# Mutating a minibinder against a ferric siderophore reductase domain protein

The target is a ferric siderophore reductase C-terminal domain-containing protein from Actinomycetes.

Target sequence: MRTVLESPPALTSVLAAAYRRLTGVCEALDVEVADPGTAARRHTLSAAELTSDQHTLDAFVDAEATRIRTRHGHTPRPHVAASRALHDYAWSIALLMSGVWYLERRVSRVRPQSVRLDLAAGTYAITPEPRVACLPGDPVAALPGAVAVADEEALRAELRAAVADHMRPLLTALGPAVRRGPRALWGLVGDDLVSGIWYLGRTLGREDDAVRAATALLPEPVSPYPAGADFRLLAGTDGRHHPTRTRTGCCLYYAIRPDEACATCPRTCDAERLRRLES

Starting binder sequence: MEELEEELDSLRRKFKSFRRQIYMHKFENGFKGFSPETRKDFARQLERLLKEYEELVEKFEKE

A model of the two together, with the target as the first chain:
Amino acid sequence: MRTVLESPPALTSVLAAAYRRLTGVCEALDVEVADPGTAARRHTLSAAELTSDQHTLDAFVDAEATRIRTRHGHTPRPHVAASRALHDYAWSIALLMSGVWYLERRVSRVRPQSVRLDLAAGTYAITPEPRVACLPGDPVAALPGAVAVADEEALRAELRAAVADHMRPLLTALGPAVRRGPRALWGLVGDDLVSGIWYLGRTLGREDDAVRAATALLPEPVSPYPAGADFRLLAGTDGRHHPTRTRTGCCLYYAIRPDEACATCPRTCDAERLRRLES
Amino acid sequence: MEELEEELDSLRRKFKSFRRQIYMHKFENGFKGFSPETRKDFARQLERLLKEYEELVEKFEKE
Repeated sequence: MRTVLESPPALTSVLAAAYRRLTGVCEALDVEVADPGTAARRHTLSAAELTSDQHTLDAFVDAEATRIRTRHGHTPRPHVAASRALHDYAWSIALLMSGVWYLERRVSRVRPQSVRLDLAAGTYAITPEPRVACLPGDPVAALPGAVAVADEEALRAELRAAVADHMRPLLTALGPAVRRGPRALWGLVGDDLVSGIWYLGRTLGREDDAVRAATALLPEPVSPYPAGADFRLLAGTDGRHHPTRTRTGCCLYYAIRPDEACATCPRTCDAERLRRLES
Repeated sequence: MEELEEELDSLRRKFKSFRRQIYMHKFENGFKGFSPETRKDFARQLERLLKEYEELVEKFEKE
């Protein structure tokens, strides 16, 4: 009895709280945090199955095609659906890891086997893993499964690696369906990693800080990422400066709605970007 | 009854996903509002969710 009351929290409990805090402030991040040992919900799939089972991978793409048809009124070509499904997945999973880093200066790895997919709802669930990288002096370093790294750059390297290690087997599996080579696929992952940090910063009223954090994370190409964050400022008509960037690879939204390419799309000119930023 | 509870929970998750898509669109496109075409798209998606809700109501009435 006494040891239960005096025991430090398990690392997975600390990480579950961190993920719930992140999803609580970031409404675009639609991820449920499962308790360890909880049975998987019916009709969900493991993300690890995307890499090992063609039927699961086909179902993943088909579910996105159905969502696109439901919203936009037309069936997309399969590679467009595959690209959009990959984009949504990469953005969400990268932000799970980068958001905890941004908010708490900790890197928690998420592996595909710890992610469940609800294809019908288009949502994800994760089970926290008992592994975290942190800075020296972080109280979490005392917990089993925590590793203190040397400094801020070492922690950023952990985050880059955590996202890359998660995505690599999925990019291999989805590459043929997306019909793009490794540079474009890693460009998409890097774009989504940066985009998630940027989104979180804007949501928190800390956009300039988030732009600096994302730039520090990807200041230049760092294998496997083919580009840096590459933010620039647009001088607004109101005298304000607005951060923007151009994606390394197209998000393929224009293939669904040609007159509404995304604000960071390579096809969108700076005048139009500024107009959207000032509206 | 367990099946109906699961369907209700699934529908709740679909609504949350719909709301997420609205936030993502606003971020990715830089608009505070929606274009007329985008409003029609989201309305179509919302109409589909309403139909699924109506189907669930009918199932509750039978069980």

All structures and binding outcomes here come from computation, not measurement.

## 1. S17I, Y23R and E28V

Binder Ser17 hydrogen-bonds to target Asp30 and Ala121, Tyr23 rests against target Glu27, and Glu28 hydrogen-bonds to target His87 and Ala263. What does replacing all three do?

Predicted binding weakens sharply, and the binder cannot be placed reliably. Lost side-chain hydrogen bonds may contribute, but no mutation can be singled out. The starting sequence remains the working design.

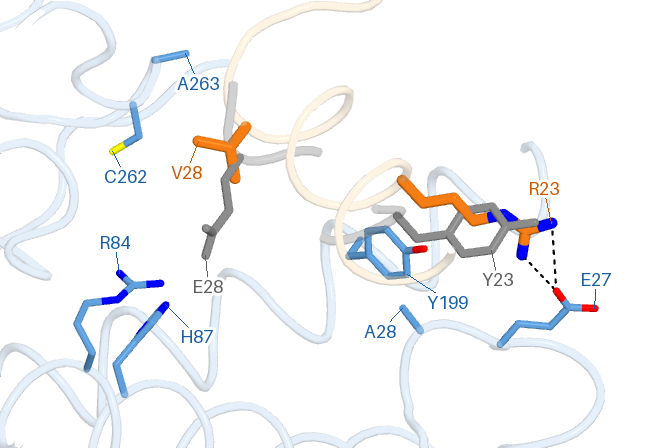
E28V and Y23R, old side chains gray and new ones orange, with target residues including Glu27 and His87 in blue. Only one of the repeated predictions is pictured each time, with dashes for its possible hydrogen bonds; the discussion ignores those that don't recur across predictions.

## 2. K32R

Lys32, in the binder's loop, touches target Ser279. How does arginine compare?

It is predicted to diminish binding greatly and is dropped. Arg32 still touches Ser279 but lies near target Arg275, which may repel it.

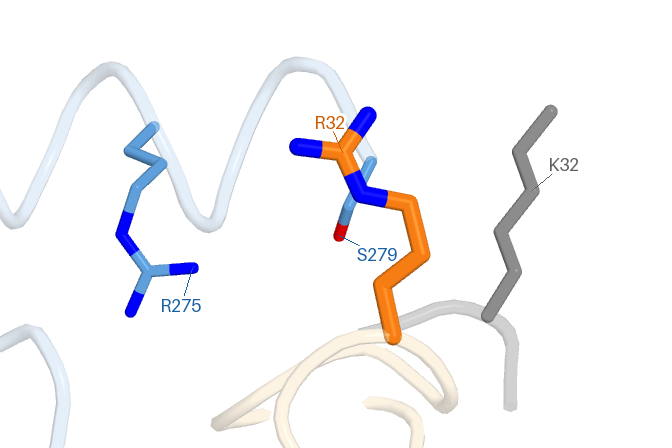
K32R near target Arg275 and Ser279, with the old binder overlaid on the new pose.

## 3. R20H

On the binder's first helix, Arg20 forms a salt bridge with target Asp88 and contacts Ala28, Asp30 and Ser92. What happens with histidine?

Predicted binding is essentially unchanged, and Arg20 stays. His20 hydrogen-bonds to target Asp88 and meets Trp91, perhaps offsetting the lost salt bridge.

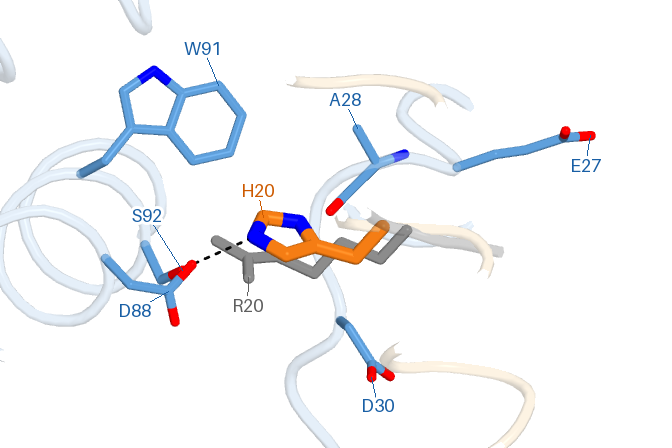
R20H among target Ala28, Asp30, Asp88 and Trp91.

## 4. Y23F

Binder Tyr23 leans on target Glu27. What follows from removing its hydroxyl?

The design is a much poorer predicted binder and is set aside. Phe23 still meets Glu27, so local contacts do not explain the loss.

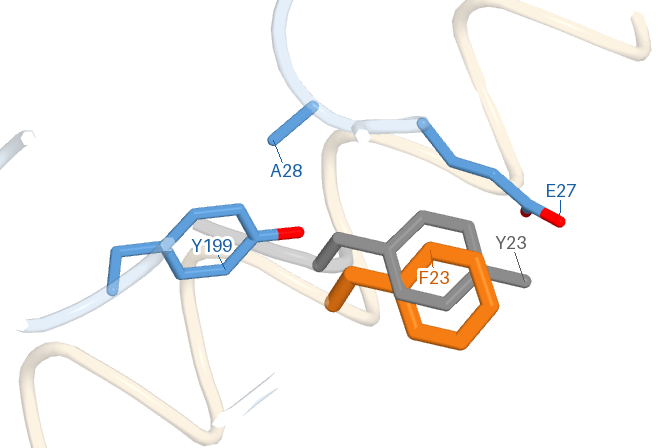
Y23F beside target Glu27, Ala28 and Tyr199.

## 5. K16R, F18Y and K32R

Binder Lys16 pairs with target Asp30, Phe18 has no lasting target contact, and Lys32 touches target Ser279. How does this combination fare?

It is predicted to strengthen binding and becomes the working design. Arg16 keeps the salt bridge, Tyr18 finds no steady partner, and Arg32 lies against target Arg276. Since K32R alone was unfavorable, the gain may come from the other mutations or from the combination.

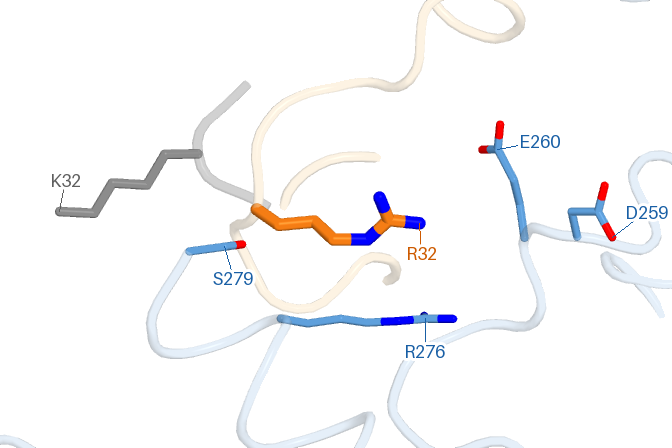
K32R with target Asp259, Glu260, Arg276 and Ser279.

## 6. R20K

Binder Arg20 now pairs with target Asp88, hydrogen-bonds to the Gly122 backbone, and touches Ala28, Leu29 and Asp30. What does lysine change?

It boosts predicted binding and joins the working design. Lys20 retains the salt bridge and hydrogen-bonds to target Ser92, while binder Gln21 gains contacts with target Asp88 and Arg71. The smaller charged group may leave its neighbor room to share Asp88.

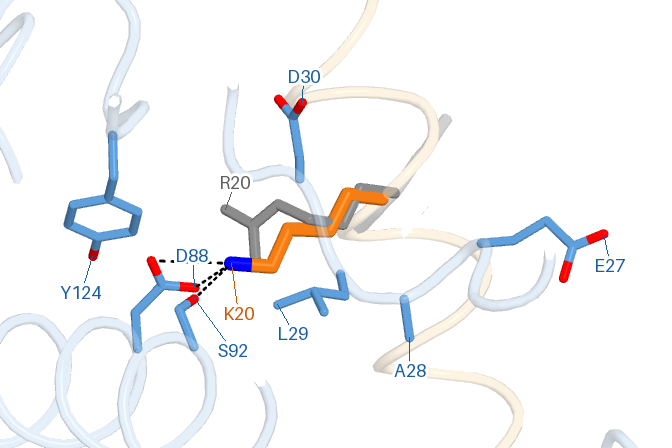
R20K among target Ala28, Asp30, Asp88 and Ser92.

## 7. Y23F, H25T and E37R

Binder Tyr23 touches target Glu27 and Ala28, His25 meets target Tyr253, and Glu37 sits near the target's like-charged Glu260. What if all three change?

By the model, the design is far less likely to bind, with no dependable placement, and it is discarded. Y23F is a plausible contributor, given design 4.

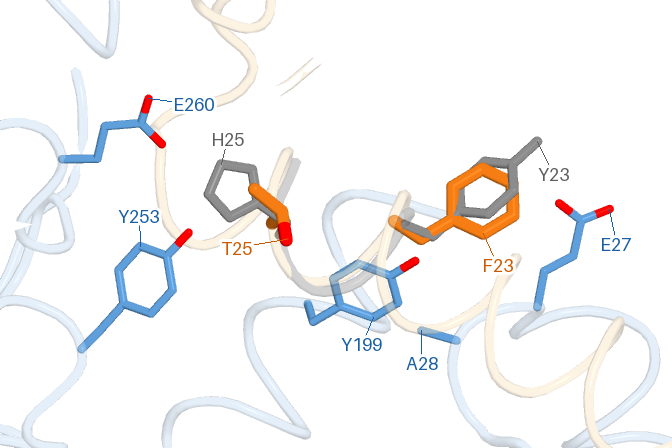
Y23F and H25T near target Glu27, Ala28 and Tyr253.

## 8. Y23F, F27A and T38S

Binder Phe27 nestles among target Trp91, Ser195, Trp198 and Tyr199. Binder Thr38 hydrogen-bonds to target Glu260, while Tyr23 touches target Glu27 and Ala28. What do these mutations do together?

They weaken predicted binding and are not kept. Phe23 and Ser38 preserve their contacts, but Ala27 retains only Tyr199 from that cluster, and the binder shifts. Losing the buried ring is one likely factor.

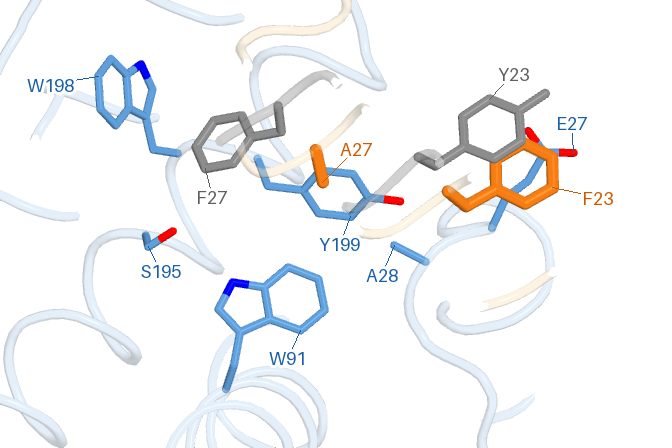
F27A and Y23F with target Glu27, Trp91, Trp198 and Tyr199.

## 9. D41E

On the binder's second helix, Asp41 contacts target Arg71 and His72 and forms a salt bridge with Arg257. What does an extra methylene do?

Predicted binding falls steeply, so Asp41 stays. Glu41 keeps the same partners, but distant binder Glu6 loses its salt bridge with target Arg42. The longer side chain may nudge the binder, though the cause is unclear.

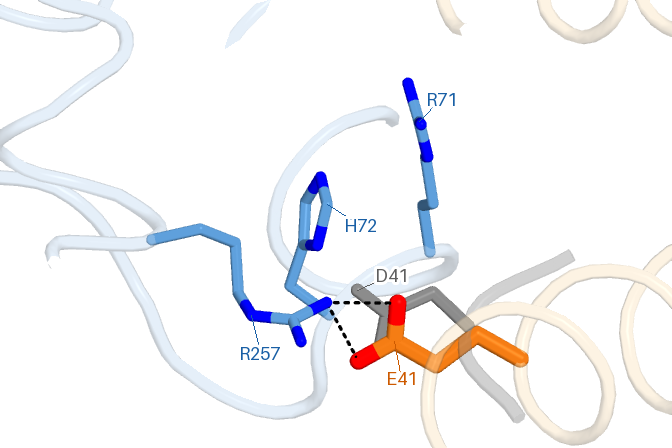
D41E beside target Arg71, His72 and Arg257.

## 10. E37R, D41E and Q45M

Binder Glu37 lies near target Glu260, Asp41 engages target Arg71, His72 and Arg257, and binder Gln45 hydrogen-bonds to Arg71. How does this set perform?

It gives a poorer predicted binder and is dropped. New salt bridges join Arg37 to target Asp259 and Glu41 to Arg71, but Met45 only touches Arg71. The added pairs may explain why the loss is milder than with D41E alone.

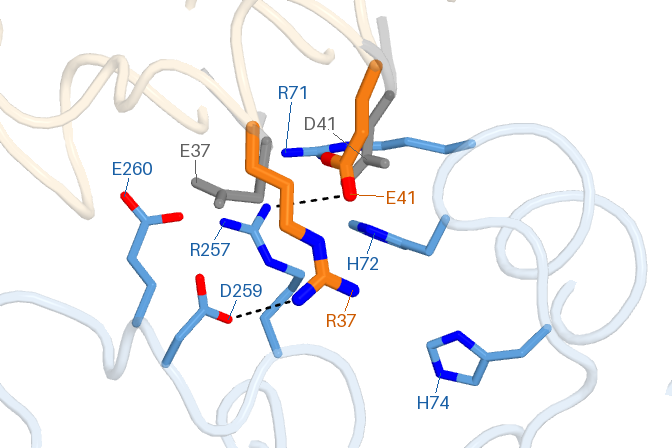
D41E and E37R near target Arg71, Arg257 and Asp259.

## 11. F27A

Binder Phe27 sits against target Trp91, Ser195, Trp198 and Tyr199. What does alanine do on its own?

It is predicted to diminish binding, and Phe27 stays. The binder shifts, with Ala27 touching Tyr199 and making a backbone hydrogen bond to target Arg202. A methyl group probably covers too little of this aromatic surface.

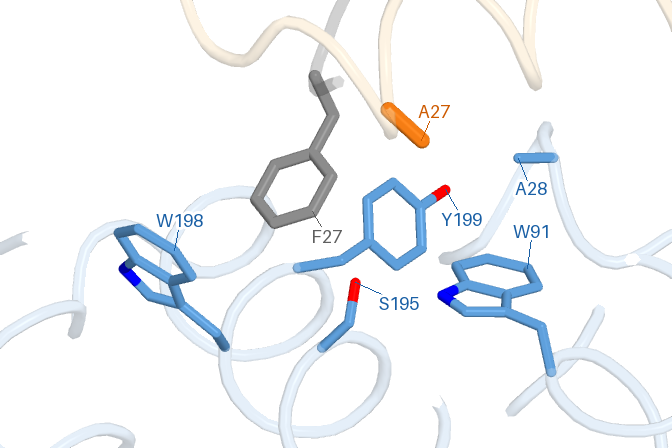
F27A among target Trp91, Ser195, Trp198 and Tyr199.

## 12. Y23F

In the present working design, Tyr23 touches target Glu27 and Ala28. How does phenylalanine fare in this setting?

Predicted binding again weakens greatly, so Tyr23 remains. The ring keeps its partners, but binder Lys20, Gln21 and Phe27 lose contacts with target Ser92, Asp88 and Trp91, respectively. The hydroxyl may help seat the helix, although no specific bond accounts for this.

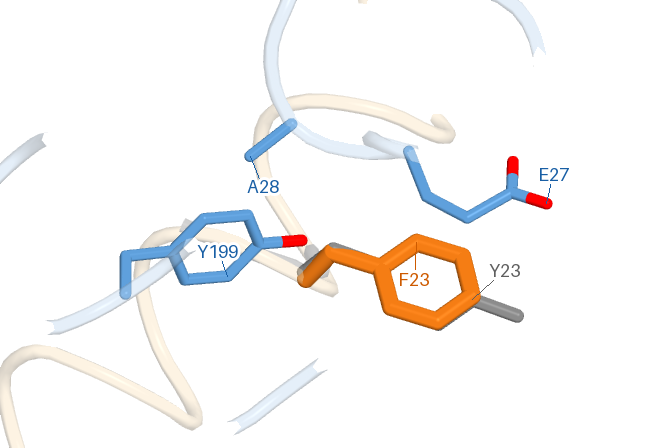
Y23F near target Glu27, Ala28 and Tyr199.

## 13. R12I, Y23F and D41E

Binder Arg12 has no steady target partner. Binder Tyr23 touches target Glu27 and Ala28, while Asp41 engages target Arg71, His72 and Arg257. What results from mutating them together?

The design is a far poorer predicted binder and is discarded. No reliable bound arrangement emerges. Y23F and D41E are each unfavorable alone, so this says little about R12I.

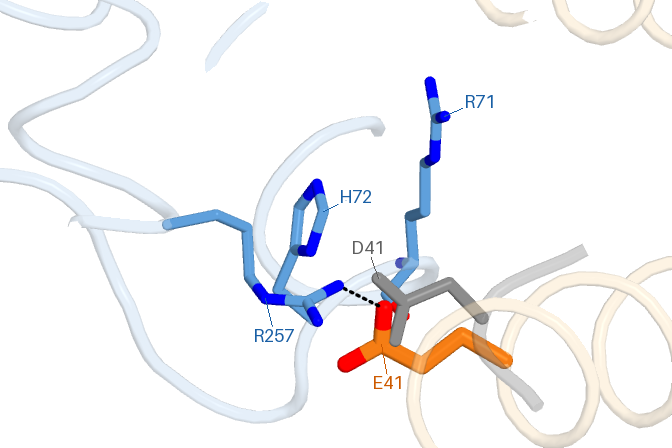
D41E with target Arg71, His72 and Arg257.

## 14. H25T

Binder His25 rests on target Tyr253. What is the effect of threonine alone?

The model makes binding much less likely, and His25 stays. Thr25 has no lasting target contact, probably because it lacks the ring's reach and flat face.

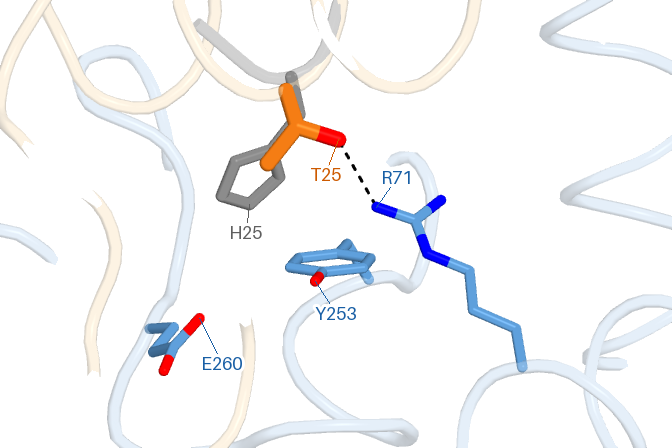
H25T near target Arg71, Tyr253 and Glu260.

## 15. E37R

Binder Glu37 sits close to target Glu260, another acid. What does reversing its charge do?

It is predicted to weaken binding and is not kept. Arg37 lies against target Arg257, apparently exchanging one repulsion for another on this patch of mixed charge.

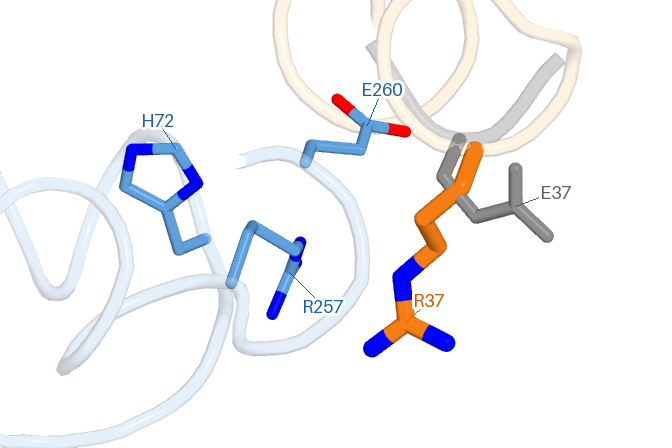
E37R beside target His72, Arg257 and Glu260.

## 16. R19Y

Binder Arg19 lies against target Glu27. How does tyrosine compare?

Predicted binding diminishes sharply, so Arg19 remains. Tyr19 makes no steady target contact, suggesting that a flexible, positive side chain suits this acidic spot better.

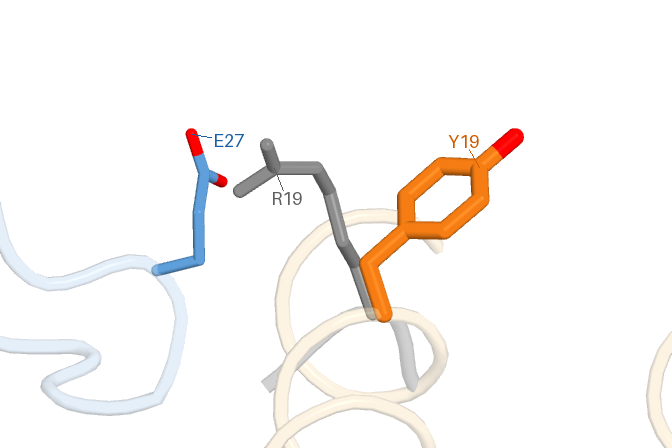
R19Y beside target Glu27.

## What this target wants from a binder

Design 6 is the best overall. Carrying K16R, F18Y, R20K and K32R, it is a far better predicted binder than the start, with a confidently modelled interface.

Final sequence: MEELEEELDSLRRKFRSYRKQIYMHKFENGFRGFSPETRKDFARQLERLLKEYEELVEKFEKE

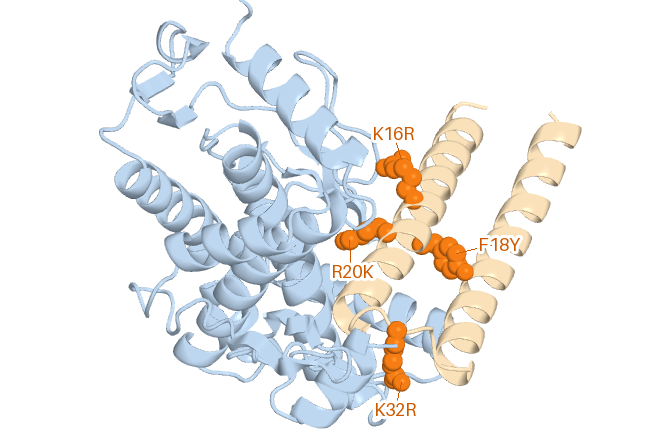
The final complex, with the target pale blue, the binder pale orange and the mutated side chains as orange spheres.

On the binder's first helix, the predictions favor positive side chains at 16, 19 and 20, facing target Asp30, Glu27 and Asp88, with lysine preferred at 20. They also favor the binder's rings: Tyr23 with its hydroxyl, His25 against target Tyr253, and Phe27 among target Trp91, Trp198 and Tyr199. On the second helix, they favor the short acid Asp41, facing target His72 and Arg257.

The predictions argue against shrinking the side chains at 25 or 27, tyrosine at 19, and arginine at 37. Even conservative mutations need care: Y23F, D41E and K32R, each made alone, are predicted to weaken binding greatly.